# Substitutions in a nanobody modelled against RelE

The target was the addiction module toxin RelE from the Microgenomates group.

Target sequence: MFKVIFYTPFGKTSPVEKYLYSLNLKQEAKVTRALGYLKEYGISKSILNLRKVAGTPFWELRILGKDNIRVICASIARSEIIVLHIFIKKQRKTPVKELNIAMKRYKTAVDR

Starting nanobody (numbered sequentially, like the target, with no antibody scheme): QVQLVESGGGVVQPGRSLRLSCAASGSVSSISRMGWYRQAPGKQRELVASILIDDGNTNYADSVKGRFTISRDNSKNTMYLQMNSLKPEDTAVYYCYAQTRTYYGYGITEWDIYWGQGTQVTVSS

The predicted pose of the binder on its target:
């Protein structure tokens, strides 16, 4: 079992949590299932929809279905996975904007 | 850290009603969302309804909209599913779930999920 943690800026509500709670029921079910897999398996090949983001410490989890939801996560300790960003992917490649958000959040979390 | 216990399942005829209850105990202040899944024999679990604890916002699967109502009693840490106009396709084991958030003082929020053991609902003539 792995600990799943959300990026949380000091003194503020987690933007990851806020986004998760804005989802409709179908989106909620799919994302919740994916977070459950991360908790059970970690960042692992057992999760088929997980891809390494080249040149970063990140992995992108693709939420299957019409919504094109993506979850950016990274391993930050032996049994700890941080969820940095959740977004809807409108293009085939992950936009640089979304990776920059994840990188800024990652640096903040690691430098704590 | 959170325990969930369902009750209220049973065998009923089509068109009848049942009310399911899910009582939460343990670290209940950490619960951020609750809801109901169901699993029919040979099928995957299906999310049926959910409720956000902070604002009471609810969501329903299309297959149950207008027939099922999720609610909770803030004073008892208990969630309910009122199931009206039941159909044979509603036959399943119903599981309540709770998502939790745990704030640590160092800018970390842990996410977790807990499940009940399930209660059988059978709709048949």
């Amino acid at each position: 079992m792995f600990k799943v943690i959300f990026y949380t800026p000091f003194g503020k509500t987690s933007p990851v949590e806020k986004y998760l709670y804005s989802l409709n029921l179908k989106q909620e079910a799919k994302v919740t299932r994916a977070l459950g897999y991360l908790k059970e398996y970690g960042i692992s090949k057992s999760i088929l929809n997980l891809r390494k983001v080249a040149g970063t410490p990140f992995w992108e989890l693709r939420i299957l279905g019409k919504d094109n939801i993506r979850v950016i996560c990274a391993s930050i300790a032996r049994s700890e996975i941080i969820v940095l960003h959740i977004f809807i992917k409108k293009q085939r490649k992950t936009p640089v904007k979304e990776l920059n958000i994840a990188m800024k959040r990652y640096k903040t979390a690691v430098d704590r | 850290q959170v325990q969930l216990v369902e009750s209220g399942g049973g065998v009923v005829q089509p068109g009848r009603s049942l009310r399911l209850s899910c009582a939460a105990s343990g670290s209940v202040s950490s619960i951020s969302r609750m809801g109901w899944y169901r699993q029919a024999p040979g099928k995957q679990r299906e999310l049926v309804a959910s409720i956000l604890i902070d604002d009471g916002n609810t969501n329903y699967a299309d297959s149950v909209k207008g027939r099922f109502t999720i609610s909770r009693d803030n004073s008892k840490n208990t969630m309910y599913l009122q199931m009206n106009s039941l159909k044979p396709e509603d036959t399943a084991v119903y599981y309540c779930y709770a998502q939790t958030r745990t704030y640590y003082g160092y800018g970390i929020t842990e996410w977790d999920i807990y499940w009940g053991q399930g209660t059988q609902v059978t709709v048949s003539s």

All structures and binding outcomes described here were predicted by computation, and none was measured.

## W111H

The first variant replaced W111, in the binder's CDR3, with histidine. The tryptophan had formed a backbone hydrogen bond with target V4, while its side chain rested against V4 and F6 on a strand and L35 and G36 on a helix.

The variant ranked far lower than the starting design, which remained the baseline. No reliable binding arrangement emerged, so new contacts could not be assigned. Histidine is smaller and more polar, and probably could not fill this hydrophobic site.

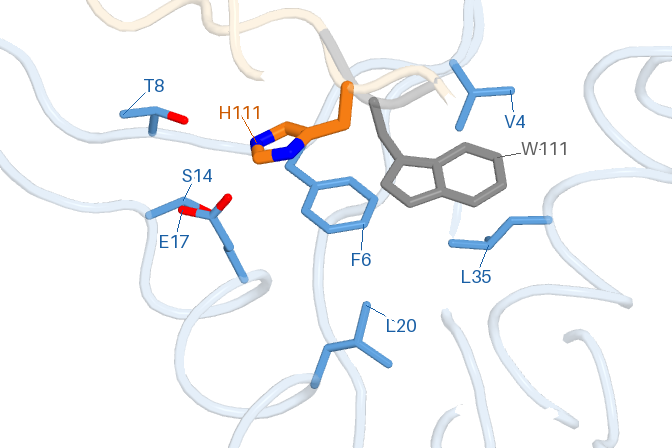
W111H is shown near target V4, F6 and L35, with the old side chain in gray, the new one in orange and target residues in blue. Throughout, dashed lines are the polar contacts of just the one model drawn; the text follows the consensus of the predictions, so the two can differ.

## G107Y

Binder G107, also in CDR3, had only grazed target T8 and R112. It was changed to tyrosine.

The modelled interaction became stronger, and G107Y was carried into the baseline. Y107 made a backbone hydrogen bond with target T8 and lay against loop residues P9 and F10 and helix residues T108 and A109. Elsewhere, binder Q99 gained a hydrogen bond to target Y21 and binder Y104 reached target I5, although binder D54 came near the like-charged target E17. Replacing flexible glycine may have steadied the loop while covering more target surface.

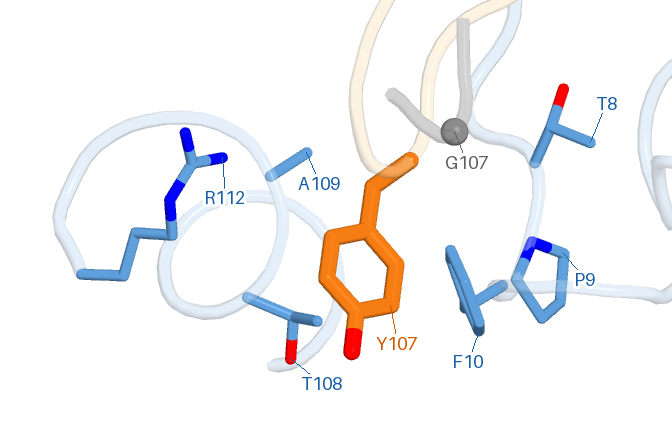
G107Y is shown with target T8, P9, F10, T108, A109 and R112.

## W111F

Phenylalanine was next tried in place of binder W111, which in this baseline touched target V4, F6 and L35 and hydrogen-bonded to the V4 backbone.

This variant was expected to be a much weaker binder and was discarded. As with histidine, the model found no dependable placement on the target. A nonpolar aromatic ring was apparently insufficient, suggesting that the size and shape of tryptophan's double ring mattered.

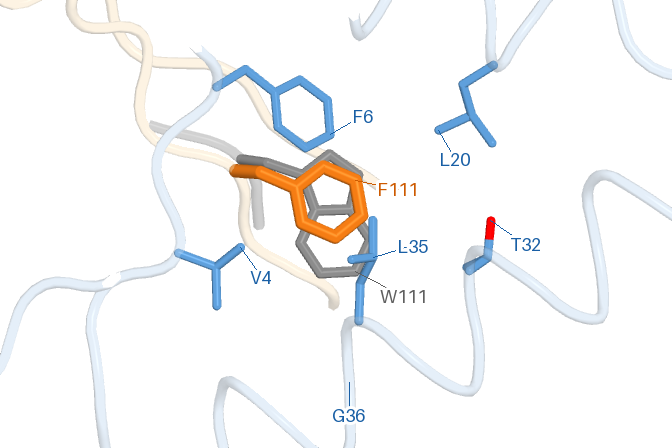
W111F is shown with target V4, F6, L35 and G36.

## Y107F

This substitution removed the hydroxyl from binder Y107, the residue bonded to the backbone of target T8 and lying against P9, F10, T108 and A109.

The ranking was essentially unchanged, and tyrosine stayed. F107 preserved those contacts and also touched target R112. The hydroxyl therefore seemed to contribute little.

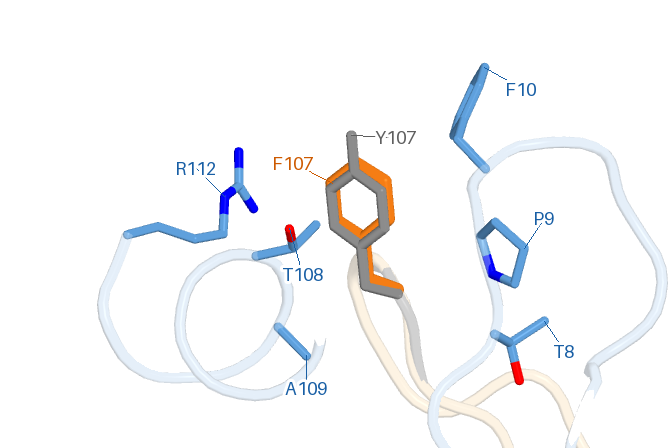
Y107F is shown with target T8, P9, F10, T108, A109 and R112.

## I108M

Binder I108, in CDR3, had rested against I5 on a target strand. It was replaced by methionine, which is longer and unbranched.

The variant ranked higher and became the baseline, now carrying both G107Y and I108M. M108 kept the contact with target I5 and extended to I76 and I82 on the strands and A109 on a helix. A flexible hydrophobic side chain plausibly fitted this nonpolar patch better than isoleucine, which branches close to the backbone.

Other contacts shifted too. Binder Y37, Q99 and Y107 gained packing against target A29, Y21 and Y7, respectively, while target E28 lost its hydrogen bond with binder Y97 and its packing with binder R33. The gain may therefore not have been purely local.

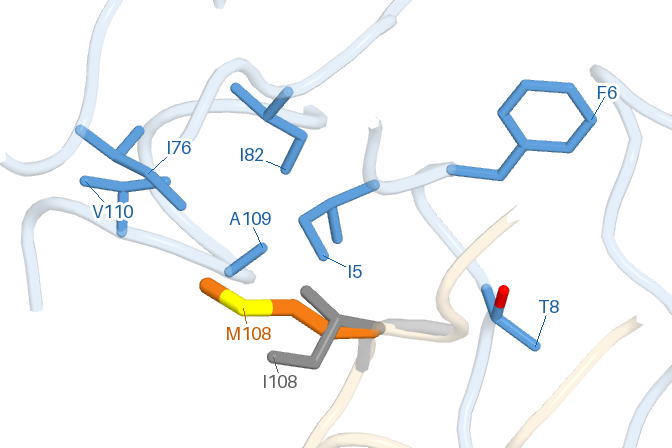
I108M is shown with target I5, I76, I82 and A109.

## W111Q

Polar glutamine was substituted for binder W111, whose ring spanned target V4, F6, L35 and G36.

The predicted interaction weakened, so tryptophan was retained. Q111 kept the backbone hydrogen bond to target V4, but its side chain packed only against F6. Among other shifts, binder S32 lost its hydrogen bond to target Y21. Poorer filling of the space between strand and helix probably explained the decline, although the contacts did not show why glutamine cost less than histidine or phenylalanine.

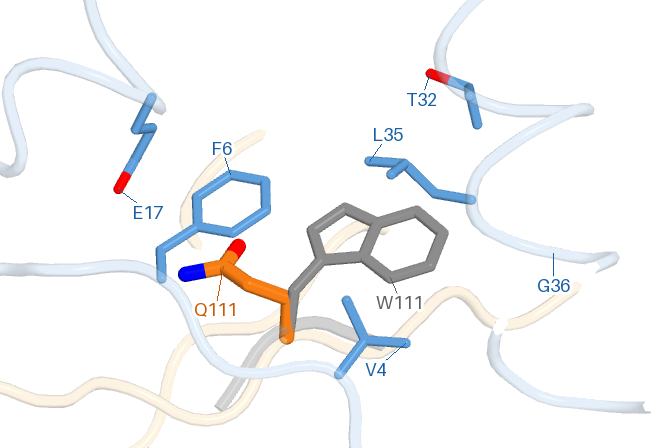
W111Q is shown with target V4, F6, L35 and G36.

## Y107Q

By this stage binder Y107 touched target Y7 through F10, as well as T108 and A109. It was changed to glutamine.

The variant ranked about level with the baseline and was not adopted. Q107 packed only against target P9 and A109, yet kept the backbone hydrogen bond with T8. The earlier gain over glycine may thus have owed more to backbone positioning than to an aromatic ring.

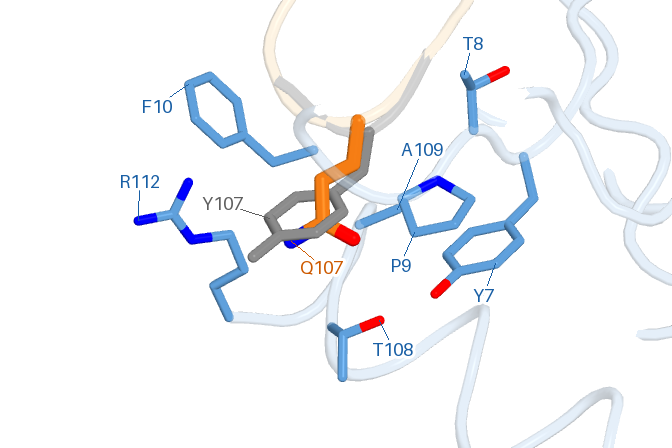
Y107Q is shown with target T8, P9, F10, T108 and A109.

## Y103N

Binder Y103, in CDR3, had no persistent contact with the target. The smaller, polar asparagine was put in its place.

Predicted binding hardly changed, and the baseline stood. N103 was equally unengaged, and binder Y107 lost its packing against target T8 without evident cost. Neither side chain at 103 appeared to contribute directly.

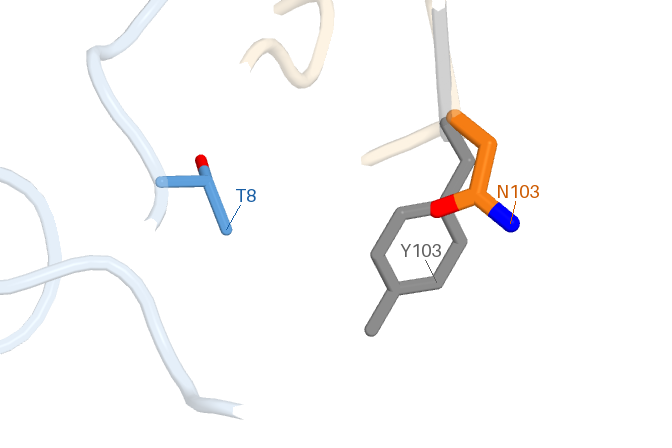
Y103N is shown with target T8.

## Y103P

The same non-contacting binder tyrosine was then replaced by proline, which restricts the backbone.

Again the ranking held steady, and the substitution was left out. P103 made no lasting target contact, and binder Y107 lost packing against target Y7 and T8. This part of the loop seemed able to accommodate a backbone constraint.

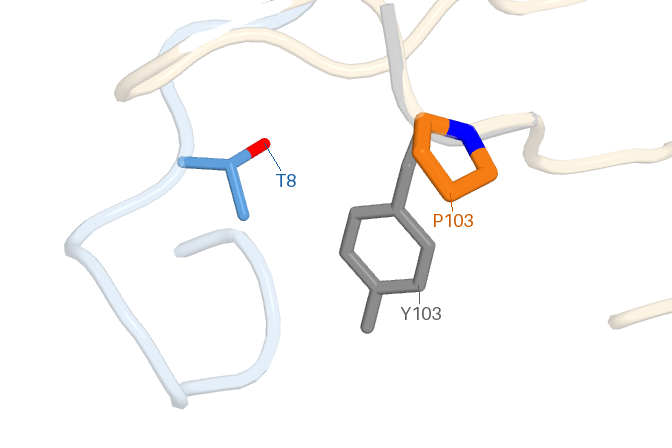
Y103P is shown with target T8.

## S32V

In CDR1, binder S32 had formed a hydrogen bond with Y21 on a target helix. It was changed to valine, which has no hydroxyl.

The variant was expected to bind about as well as the baseline, which kept serine. V32 leaned against target Y21 instead, so nonpolar contact may have offset the lost bond. In the framework, binder Y37 lost contact with target A29 and binder L47 with target E28, while the like-charge approach of binder D54 to target E17 disappeared.

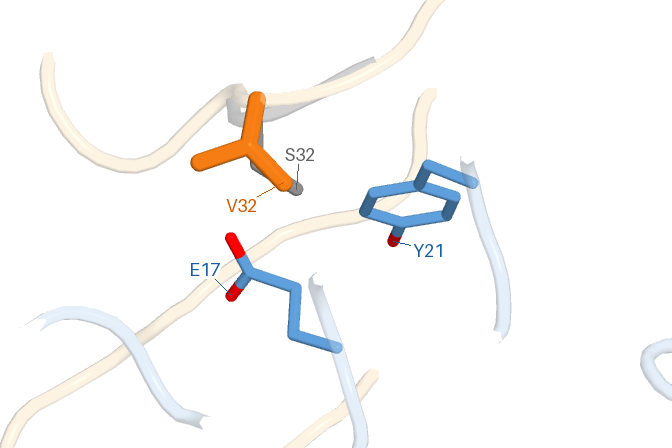
S32V is shown with target E17 and Y21.

## Y103T

Threonine, small and branched, was tried in place of binder Y103, which still had no regular partner on the target.

No appreciable change in rank followed, and tyrosine remained. T103 found no partner either, and binder Y107 again lost packing against target T8. The result was consistent with a position outside the binding surface.

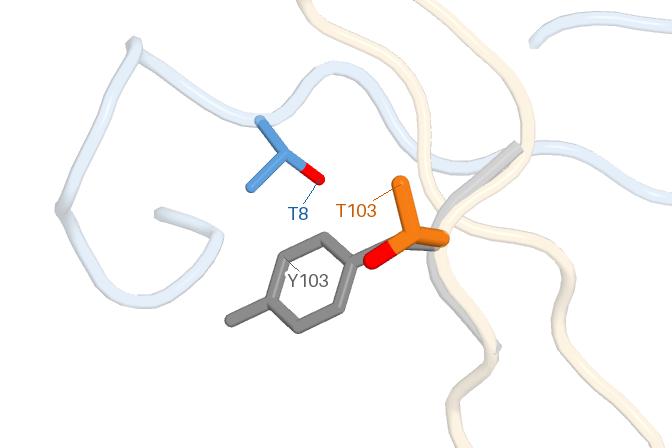
Y103T is shown with target T8.

## M108L

Binder M108, which touched target I5, I76, I82 and A109, was replaced by leucine.

The modelled interaction stayed about as strong, and methionine was kept. L108 touched only target I5 and I82, so reaching I76 and A109 was apparently dispensable. Leucine and methionine both contacted I82 and both lack isoleucine's branch near the backbone, either of which might explain their advantage.

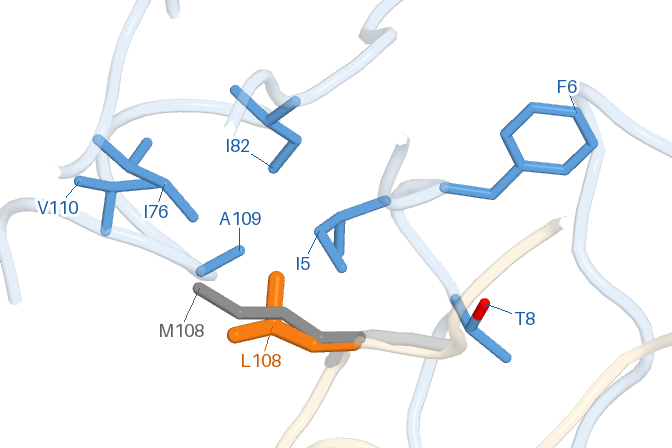
M108L is shown with target I5, I76, I82 and A109.

## L52W

Binder L52, in CDR2, had rested against target Y21. This variant introduced the much larger tryptophan.

It ranked alongside the baseline and was not carried forward. W52 touched target T13 and K18 as well as Y21, and binder S32 gained a hydrogen bond to target E17. There was evidently room for the ring, but its contacts with polar residues may have added little net benefit.

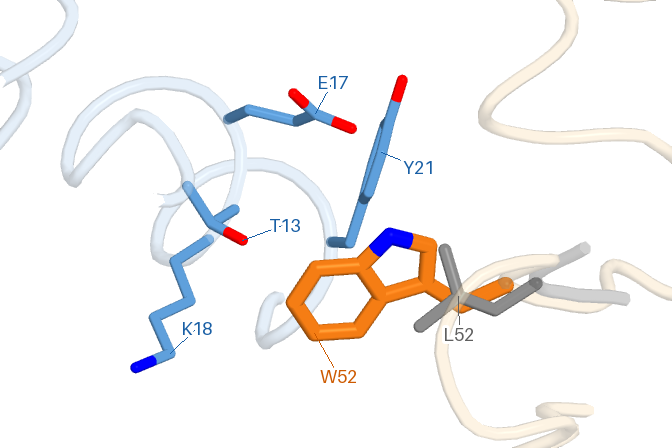
L52W is shown with target T13, E17, K18 and Y21.

## D112Q

Binder D112, in CDR3, had formed a salt bridge with K39 on a target helix. Changing it to glutamine removed the charge.

Predicted binding was much the same, and aspartate stayed. Q112 hydrogen-bonded to target K39 and lay against it, while binder R33 regained packing with target E28. A neutral polar partner seemed adequate for this lysine.

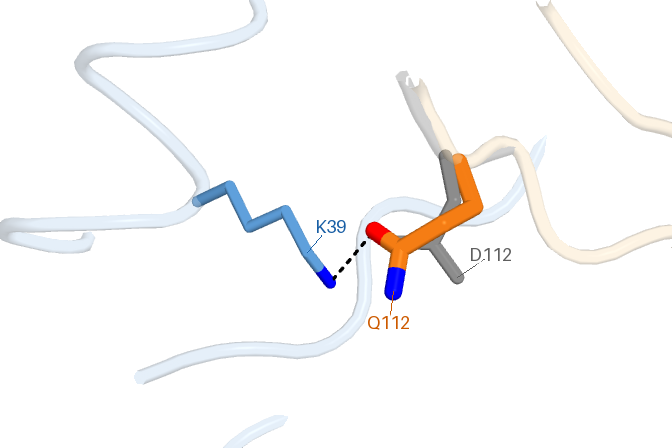
D112Q is shown with target K39.

## W111V

Valine, a small hydrophobic residue, replaced binder W111 and its ring contacts with target V4, F6, L35 and G36.

The modelled interaction became far weaker, and the baseline was retained. V111 preserved the backbone hydrogen bond to target V4 but packed only against F6, and binder Q99 lost its hydrogen bond to target T32. Valine was presumably too short to reach the helix, and neither hydrophobicity nor the backbone bond appeared to compensate.

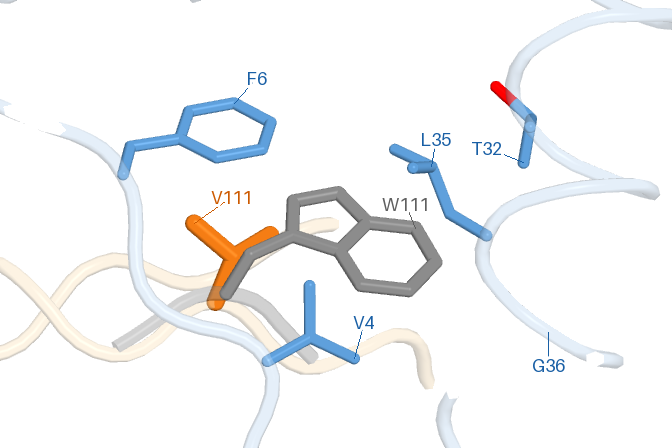
W111V is shown with target V4, F6, T32, L35 and G36.

## Y107H

Histidine was substituted for binder Y107, which covered target Y7 through F10, T108 and A109.

The variant ranked neither clearly higher nor lower, so tyrosine remained. H107 kept most of the packing and the backbone bond with target T8, and its side chain added hydrogen bonds to the backbone of T8 and F10. These may merely have replaced bonds to water. Every replacement for glycine had made the same backbone bond and ranked similarly.

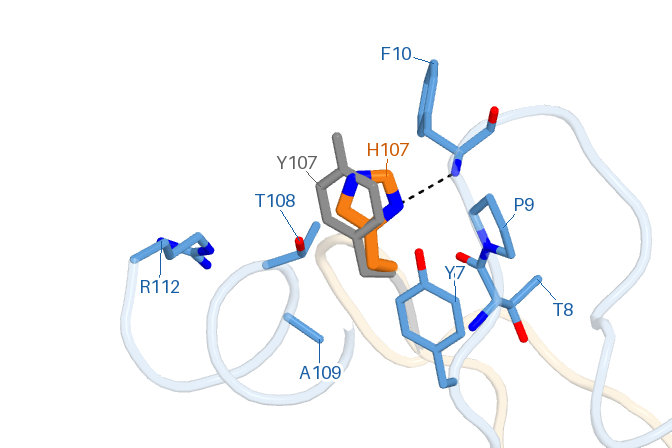
Y107H is shown with target Y7, T8, P9, F10, T108 and A109.

## I113D

Binder I113, in CDR3, had only brushed target T32. It was changed to negatively charged aspartate.

The ranking stayed about where it was, and isoleucine was kept. D113 made only marginal contact with target T32 and K39, forming no salt bridge. Binder Y97 gained contact with target T32, and at target E28 binder R33 gained packing while L47 lost it. The position was probably too peripheral for its charge to matter.

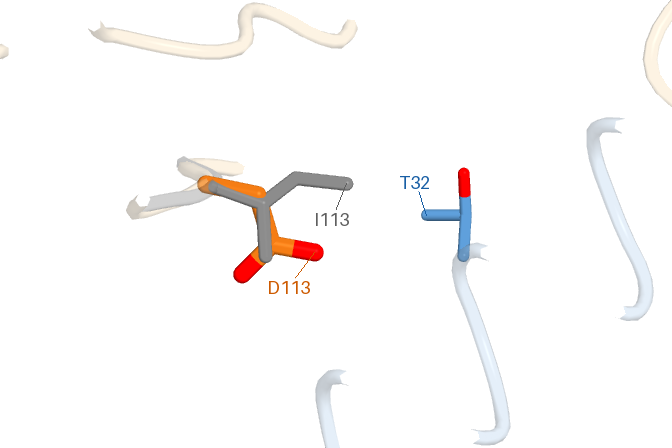
I113D is shown with target T32.

## Y103F

Phenylalanine replaced binder Y103, removing the hydroxyl from a side chain with no sustained target contact.

The predicted interaction was little altered, and the baseline stood. F103 also stayed clear of the target, while binder R33 regained packing with target E28. Like the other substitutions here, it suggested that side-chain identity at 103 mattered little.

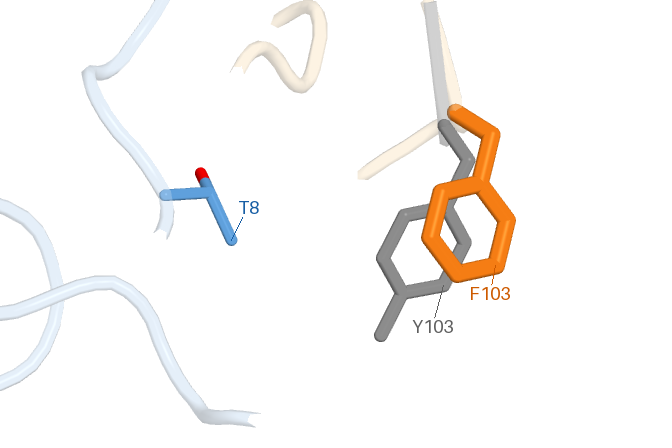
Y103F is shown with target T8.

## The resulting design

The best design carried G107Y and I108M. It ranked far higher than the start, and its interface was predicted with confidence.

Final sequence: QVQLVESGGGVVQPGRSLRLSCAASGSVSSISRMGWYRQAPGKQRELVASILIDDGNTNYADSVKGRFTISRDNSKNTMYLQMNSLKPEDTAVYYCYAQTRTYYGYYMTEWDIYWGQGTQVTVSS

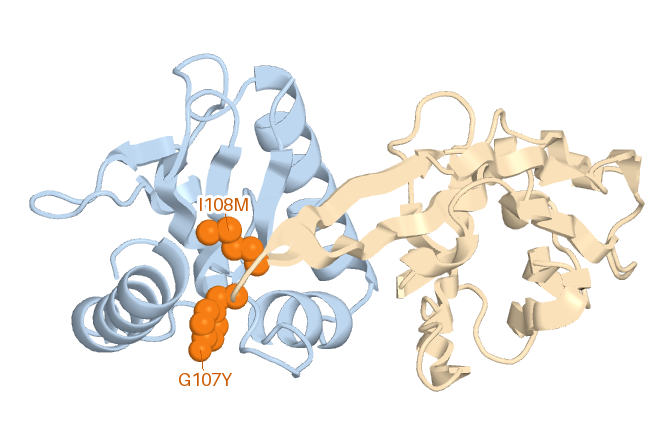
The whole final complex is shown with the target in pale blue, the binder in pale orange and the side chains that differ from the start as orange spheres.

## What the predictions favored against RelE

The predictions favored a CDR3 running along the target's N-terminal strand and adjoining loop, with backbone hydrogen bonds from binder 111, 109 and 107 to target V4, F6 and T8, respectively. Position 111 called for tryptophan, bridging target V4 and F6 to L35 and G36. Position 108 did best with methionine or leucine against target I5 and I82. At 107, tyrosine, phenylalanine, glutamine and histidine served about equally.

Along the target's helices, binder R33 and R101 formed salt bridges with E28 and E17, binder Q99 hydrogen-bonded to Y21 and T32, and framework L47 lay against L25, E28 and A29. These binder residues were never substituted, so their importance remained untested. Binder positions 32, 52, 103, 112 and 113 tolerated the changes tried, without clear gain.

The choices the predictions disfavored were glycine at 107, isoleucine at 108 and, above all, every smaller side chain tried in place of W111, whether aromatic, aliphatic or polar.